Substitutions in a minibinder against a GFA family protein

The target is a GFA family protein from Pseudomonadota.

Target sequence: MRYMGGCHCGNIEIEIDGELTAALSCNCSICSKKGALLWAVPHDRLKVRAVEEPARYLFNNHVIVHRFCAKCGMHPYGEDAAEQPGRSAYVNIRCLEEVDLASVPRVEFDGRSIL

Starting minibinder: GRIMALLRRLEGLYRAGVAAIEWYKILGRHSKDPEKVERKMREVRVKYERLVDEAVREIRREARRVPRRLGRRVLRRAERIRRELVEYYERELA

The two are predicted to dock like this:
Amino acid sequence: MRYMGGCHCGNIEIEIDGELTAALSCNCSICSKKGALLWAVPHDRLKVRAVEEPARYLFNNHVIVHRFCAKCGMHPYGEDAAEQPGRSAYVNIRCLEEVDLASVPRVEFDGRSIL
Amino acid sequence: GRIMALLRRLEGLYRAGVAAIEWYKILGRHSKDPEKVERKMREVRVKYERLVDEAVREIRREARRVPRRLGRRVLRRAERIRRELVEYYERELA
């Protein structure tokens, strides 16, 4: 299935090819603040277009890049910092169009303990 | 009806139980403590096998309150879902 989405102002547009079967609710410090519901996909399944390059934020061991729109503040996705085989993207499904969030099972992930 | 809602809930538990393991595998690559990642995955297995067992028992009870053909069909599907989750965990956590 193909999903479209992006930030609020239209600067960042994303397109994902995959099956959305469940979303991650992570308790780590950044996820709890932004309220993201995450969907991990292989990075080559994510296409990003932007008028201005998405801003980047890294913390902890700098292994995940959090991408956001500097104009409107929305966080459509994140990605593994290392460009190597098995690279993942982490889509914030709140930024996807036509997704009934109530219908998507949520999985609690103890990121605070693991990361 | 109610039996179909119970089945949909069970299907959601299956998807969540699989997704949780997949997430620990993906994000666990970044952990400094691989033993803790494995412990968390075992906790996921214990949790979801219990929740799925409870959901199947609830479906079995409800199957007695619907037409026999429907109840048997839904219960067979429910038991298949439970088996598939157990087989998934045996394969991925072995």

All structures and binding effects described here are computed predictions, and none has been measured.

Round 1. Due to W23F, the predicted interaction is reinforced. In the binder's first helix, W23 lies against target L24, L38, W39, A40 and F109. Phenylalanine keeps target L24, A40 and F109 and, in this model, trades the others for A23 and V107. The smaller ring may fit this hydrophobic patch more comfortably. The variant becomes the parent sequence, the running best on which the next substitution is made.

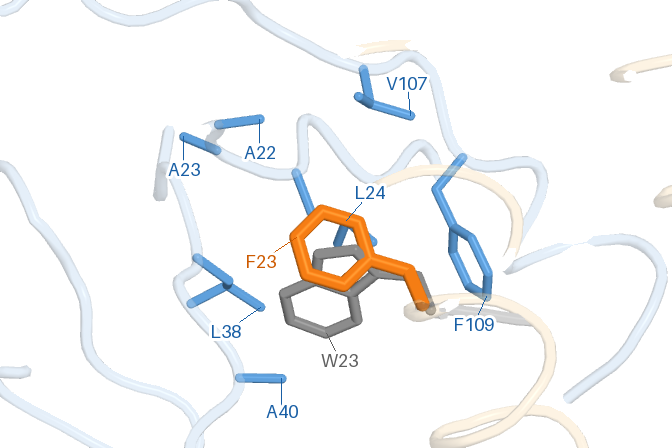
W23F beside target L24, L38, A40, V107 and F109, with the old side chain gray, the new one orange and target residues blue. Throughout, dashed lines are the polar contacts of just the one model drawn; some don't hold up in repeat predictions, and the text doesn't count them.

Round 2. Should H30Y be adopted, the target is expected to be held more tightly. Binder H30 touches target V63 and I64 and hydrogen bonds to target D80. Tyrosine preserves all of this and also rests against D80, which suggests that its larger ring covers more surface while still offering a polar group. H30Y joins the parent sequence.

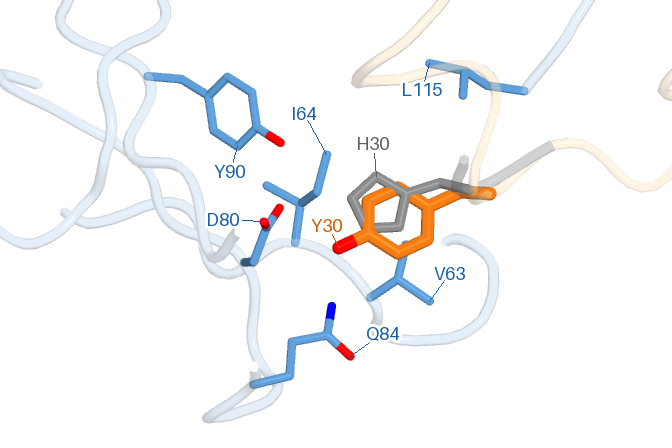
H30Y with target V63, I64, D80 and Y90.

Round 3. Per the model, I26K probably lowers affinity for the target. Binder I26, in the first helix, leans on target Y90, whereas lysine meets target A40 instead. A branched hydrophobic side chain is likely a better partner for that aromatic ring than a flexible, charged one. I26 stays.

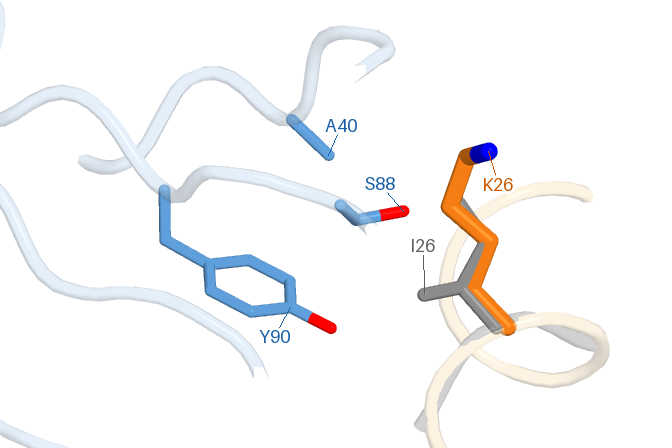
I26K with target A40, S88 and Y90.

Round 4. Due to R29S+Y30M+K36R+V37I, the predicted interaction is severely undermined. In the parent sequence, R29 forms a salt bridge with target D80, Y30 hydrogen bonds to the same residue, and K36 and V37 in the second helix contact target I114. The variant cannot be placed reliably, so its contacts are unknown. Removing both partners of D80 is a plausible cause, though no substitution is isolated. None is kept.

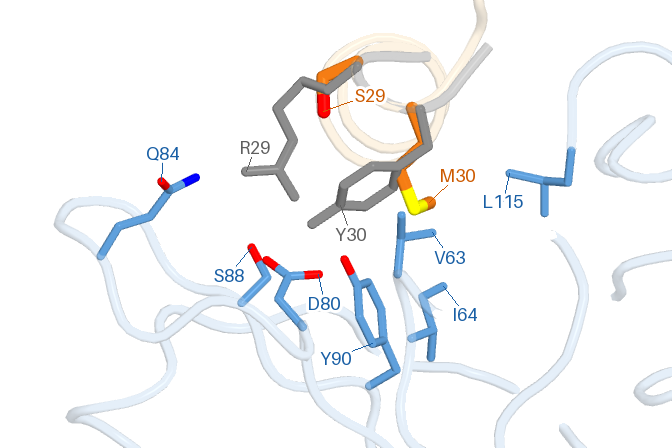
Y30M and R29S with target V63, I64, D80 and Y90.

Round 5. Should V37F be adopted, the target is expected to be held more weakly. Either side chain touches target I114, and binder K40 now reaches it too. However, binder S31 loses its packing and backbone hydrogen bond with I114, and binder K36 no longer packs against target S113. The bulky ring may crowd its neighbours away from this target helix. V37 stays.

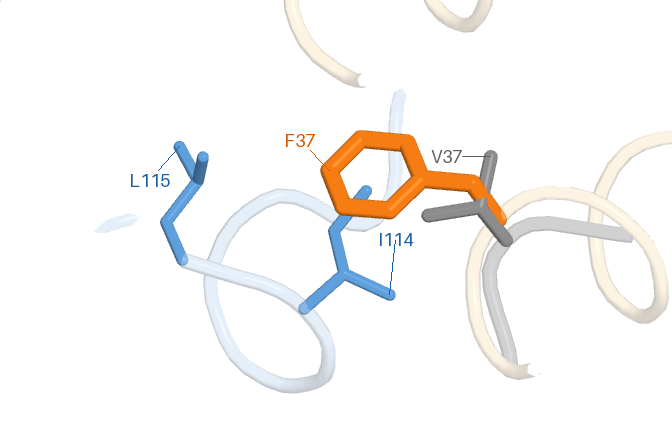
V37F with target I114 and L115.

Round 6. Per the model, R15Y+A20V+F23R+K36A probably lowers affinity sharply. In the parent sequence, R15 contacts target T21 and P105, A20 meets target V107, F23 occupies the hydrophobic patch and K36 engages target S113 and I114. No dependable binding arrangement emerges for the variant. A charge in place of F23 is a reasonable suspect, but the other substitutions could contribute. The set is dropped.

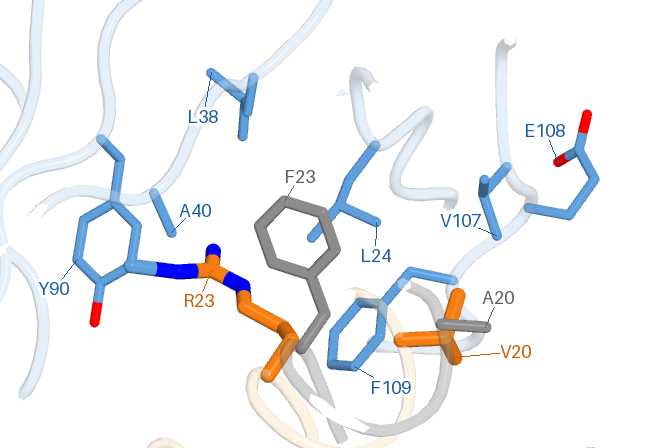
F23R and A20V with target L24, L38, A40, V107 and F109.

Round 7. Due to L27M, the modelled interaction is reinforced. Binder L27, in the first helix, sits against target Y90 and F109. Methionine retains both and extends to target I64 and L115, while binder Y48 gains contact with target V107. The longer, unbranched side chain seems to reach hydrophobic surface that leucine cannot. L27M is carried forward.

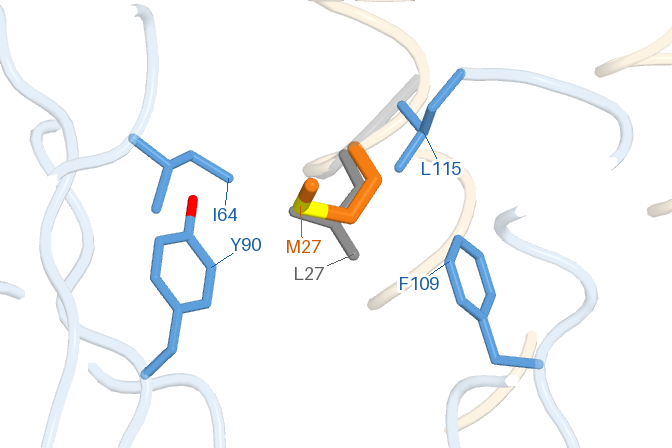
L27M with target I64, Y90, F109 and L115.

Round 8. Should F23L+Y24L+Y30A+S31L be adopted, the target is expected to be held far more weakly. The set strips the aromatic rings from binder positions 23, 24 and 30. It also removes the hydroxyls of Y24, Y30 and S31, residues that hydrogen bond to the target's D110 backbone, D80 and I114 backbone, respectively. The variant's placement is too uncertain to show which loss matters most. The parent sequence stands.

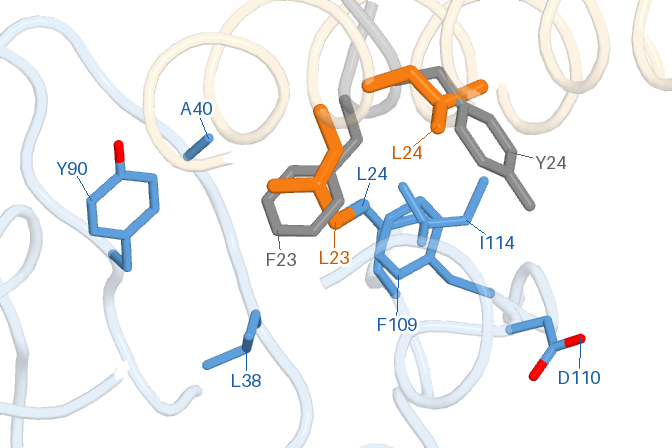
F23L and Y24L with target L24, L38, F109, D110 and I114.

Round 9. Per the model, A16H+A20M+F23Y+R29Q probably lowers affinity greatly. New hydrogen bonds reach the target backbone, from binder H16 to R106 and from binder Y23 to A22, L38 and A40, and binder M20 still meets target V107. But the ring at 23 leaves target Y90 and F109, and Q29 gives up arginine's links to target D80 and Y90. Binder R15 also loses target T21 and P105, and binder Y24 its bond to target D110. The added bonds apparently cannot repay these losses, and the set is discarded.

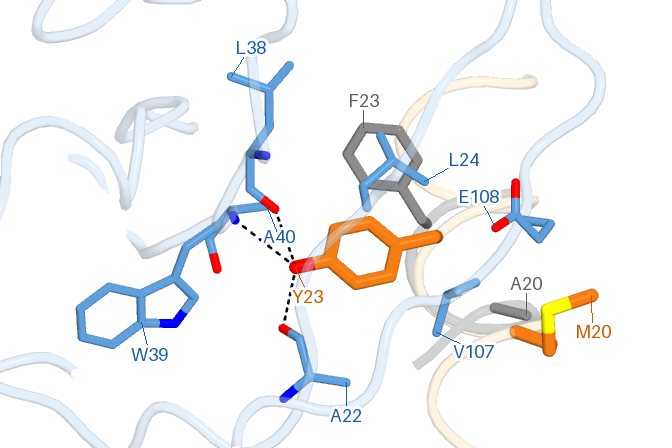
F23Y and A20M with target A22, L24, L38, A40 and V107.

Round 10. Due to R29N, the predicted interaction is undermined. The salt bridge to target D80 and hydrogen bond to target Y90 disappear, and asparagine finds no lasting partner. Binder Y30 also stops packing against D80. This lone substitution suggests that arginine's length and positive charge matter at this end of the first helix. R29 stays.

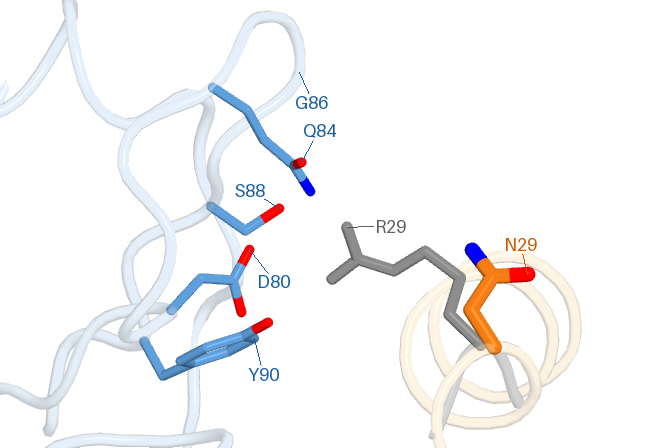
R29N with target D80, G86 and Y90.

Round 11. Should Y14F be adopted, the target is expected to be held about equally tightly. Neither ring at this first-helix position makes a persistent contact with the target, so the hydroxyl presumably adds little to binding. The parent sequence keeps Y14.

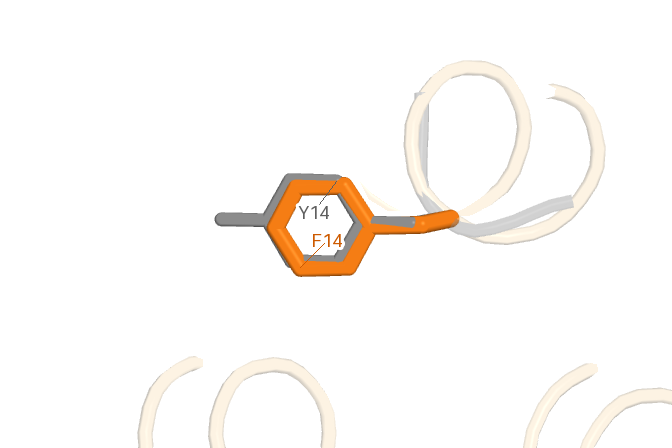
Y14F, with no target residue near enough to draw.

Round 12. Per the model, G1S+R15Y+K25M+Y48F probably boosts affinity for the target. Binder positions 1 and 25 have no stable target contact before or after. Y15 keeps arginine's contact with target T21 but loses P105, and F48 meets target V107 as tyrosine does. These contacts do not explain the gain, and no single substitution can be credited. All four enter the parent sequence.

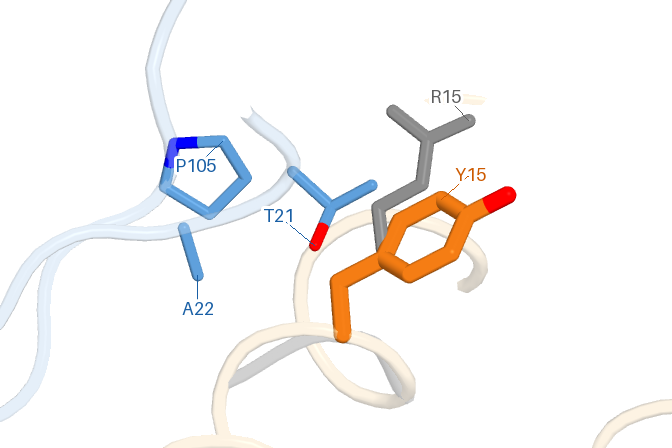
R15Y with target T21, A22 and P105.

Round 13. Due to A20K, the computed interaction is undermined. Lysine keeps alanine's contact with target V107 and adds a hydrogen bond to the backbone of target E108. Meanwhile, binder A16 loses its packing on V107, and target D110 loses its hydrogen bond from binder Y24 and its packing with binder K40. A long side chain here may nudge the first helix out of position. A20 stays.

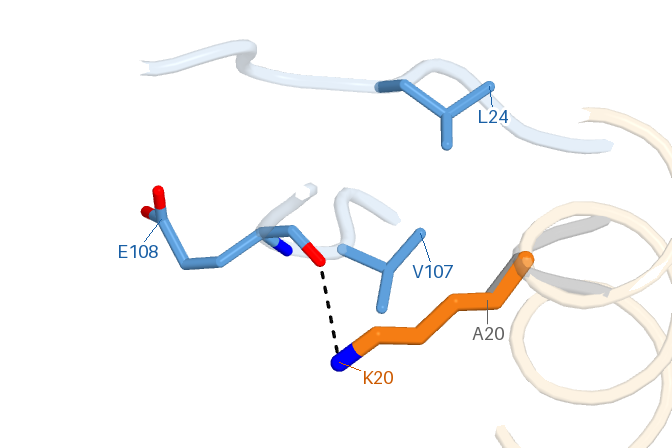
A20K with target L24, V107 and E108.

Round 14. Should K32R be adopted, the predicted hold on the target will be about the same. Binder K32, in the loop after the first helix, only grazes target N61 and I114. Arginine makes a hydrogen bond to N61, but a peripheral bond in competition with water may be worth little. K32 is retained.

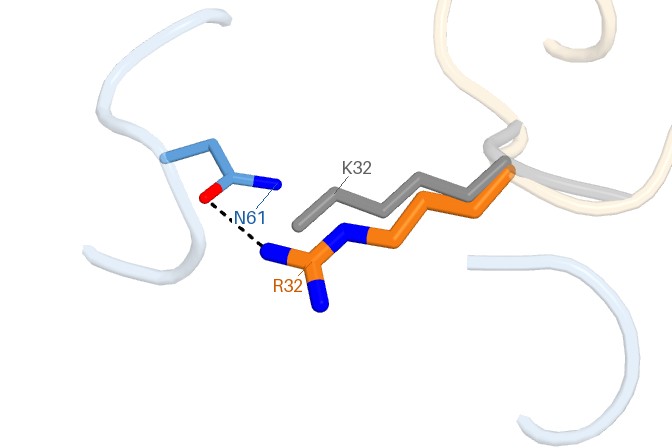
K32R with target N61.

Round 15. Per the model, A19P probably lowers affinity steeply. Binder A19 just brushes target A22 and L24. Proline settles against A22, while binder A16 loses target V107. These small shifts hardly account for so large a drop. Proline lacks the backbone hydrogen bond donor that a helix needs, so it likely distorts the main binding helix. A19 stays.

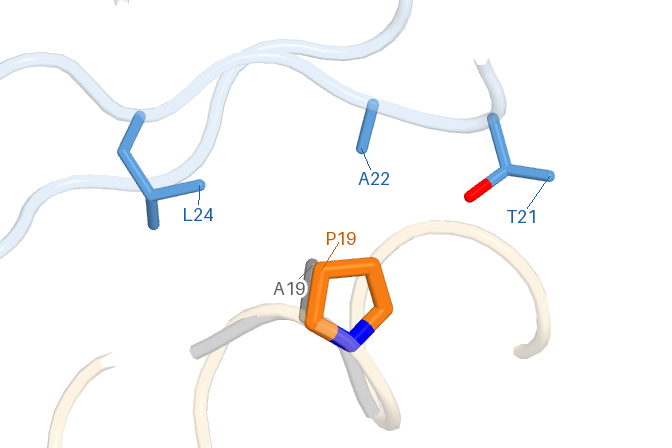
A19P with target T21, A22 and L24.

Round 16. With L51E, the predicted interaction is essentially undisturbed. Neither leucine nor glutamate at this second-helix position engages the target consistently, which may be why the new charge makes so little difference. The parent sequence keeps L51.

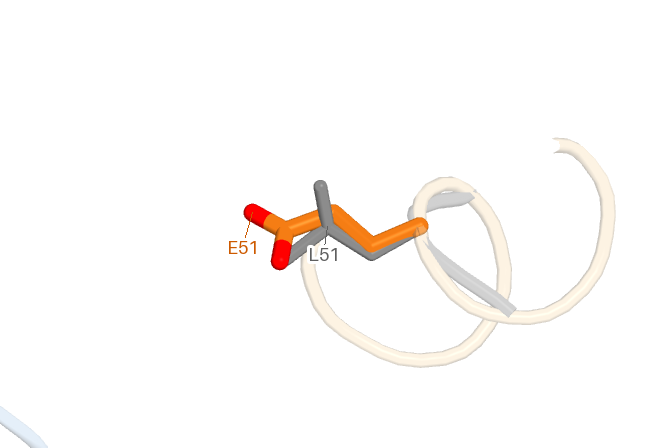
L51E, with no target residue within drawing range.

Round 17. Should F48L be adopted, the target is expected to be held about as tightly as before. Binder F48 reaches target V107 from the second helix, and the smaller leucine lets that contact go. It therefore appears dispensable, although F48 remains in the parent sequence.

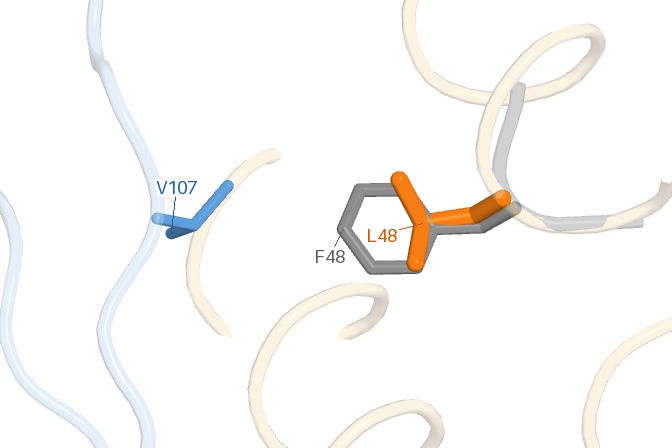
F48L with target V107.

Round 18. Per the model, F23R+I26T+R29N+K32N probably lowers affinity drastically. The set puts a charge where binder F23 meets the hydrophobic patch, makes position 26 more polar beside target Y90, removes the arginine that pairs with target D80 and changes the lightly engaged K32. No trustworthy complex is obtained. R29N is already unfavorable alone in round 10, and the other substitutions plausibly deepen the loss. None is kept.

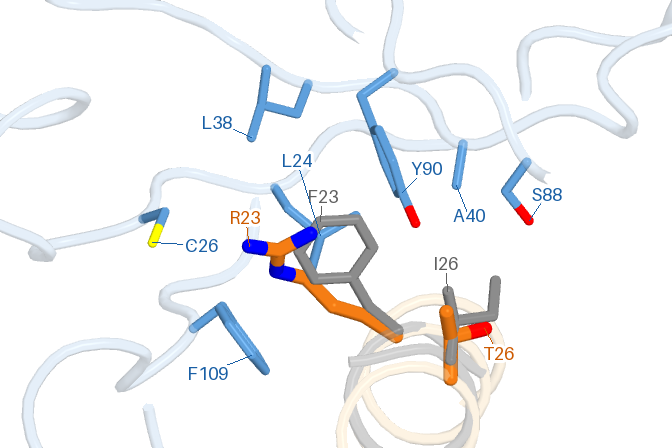
F23R and I26T, overlaid on the parent sequence's pose, with target L24, L38, A40, Y90 and F109.

Round 19. With Y15W, the modelled interaction is largely undisturbed. Both rings rest on target T21 from the binder's first helix, and the larger tryptophan picks up no further partner. Y15 is retained.

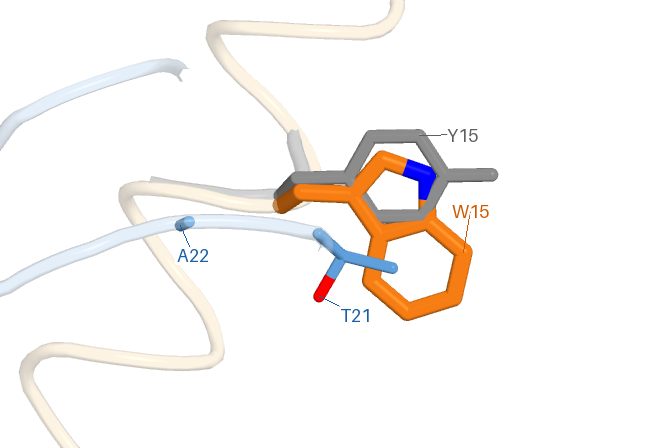
Y15W with target T21 and A22.

The best design overall is the parent sequence from round 12. It carries G1S+R15Y+W23F+K25M+L27M+H30Y+Y48F and is predicted to bind far better than the starting minibinder.

Final sequence: SRIMALLRRLEGLYYAGVAAIEFYMIMGRYSKDPEKVERKMREVRVKFERLVDEAVREIRREARRVPRRLGRRVLRRAERIRRELVEYYERELA

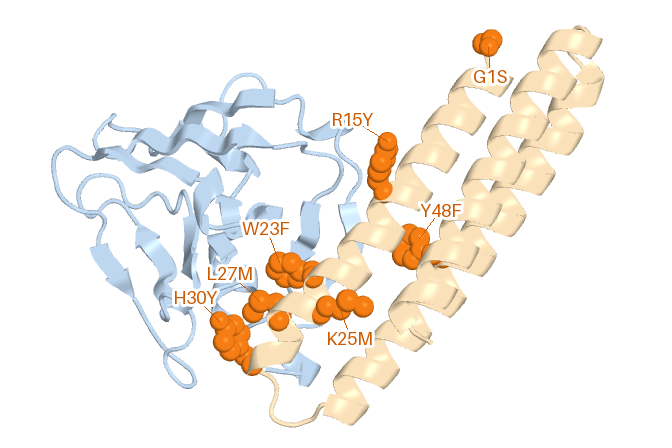
The whole final complex, with the target pale blue, the binder pale orange and side chains that differ from the start as orange spheres.

The predictions favor a binder whose first helix presents a hydrophobic face to target L24, L38, A40, I64, Y90 and F109. Of the side chains tried, they prefer phenylalanine at binder position 23, isoleucine at 26 and the flexible methionine at 27. Polar contacts border this face: a long, positive arginine at 29 and a tyrosine at 30 both engage target D80, while binder Y24 and S31 hydrogen bond to the backbone of target D110 and I114. From the second helix, K36 and a compact V37 cover target I114, and K40 pairs with target D110.

The predictions also favor keeping alanine at binder positions 19 and 20. They disfavor proline within the binding helix, lysine at 20 or 26, a short neutral residue at 29 and a bulky ring at 37. Arginine at 23 appears only in poorly performing combinations, so it is suspect but untested alone. Binder positions 14, 15, 32, 48 and 51 tolerate the single substitutions tried. An extra hydrogen bond does not by itself improve predicted binding, and the models favor added packing that leaves the existing contacts intact.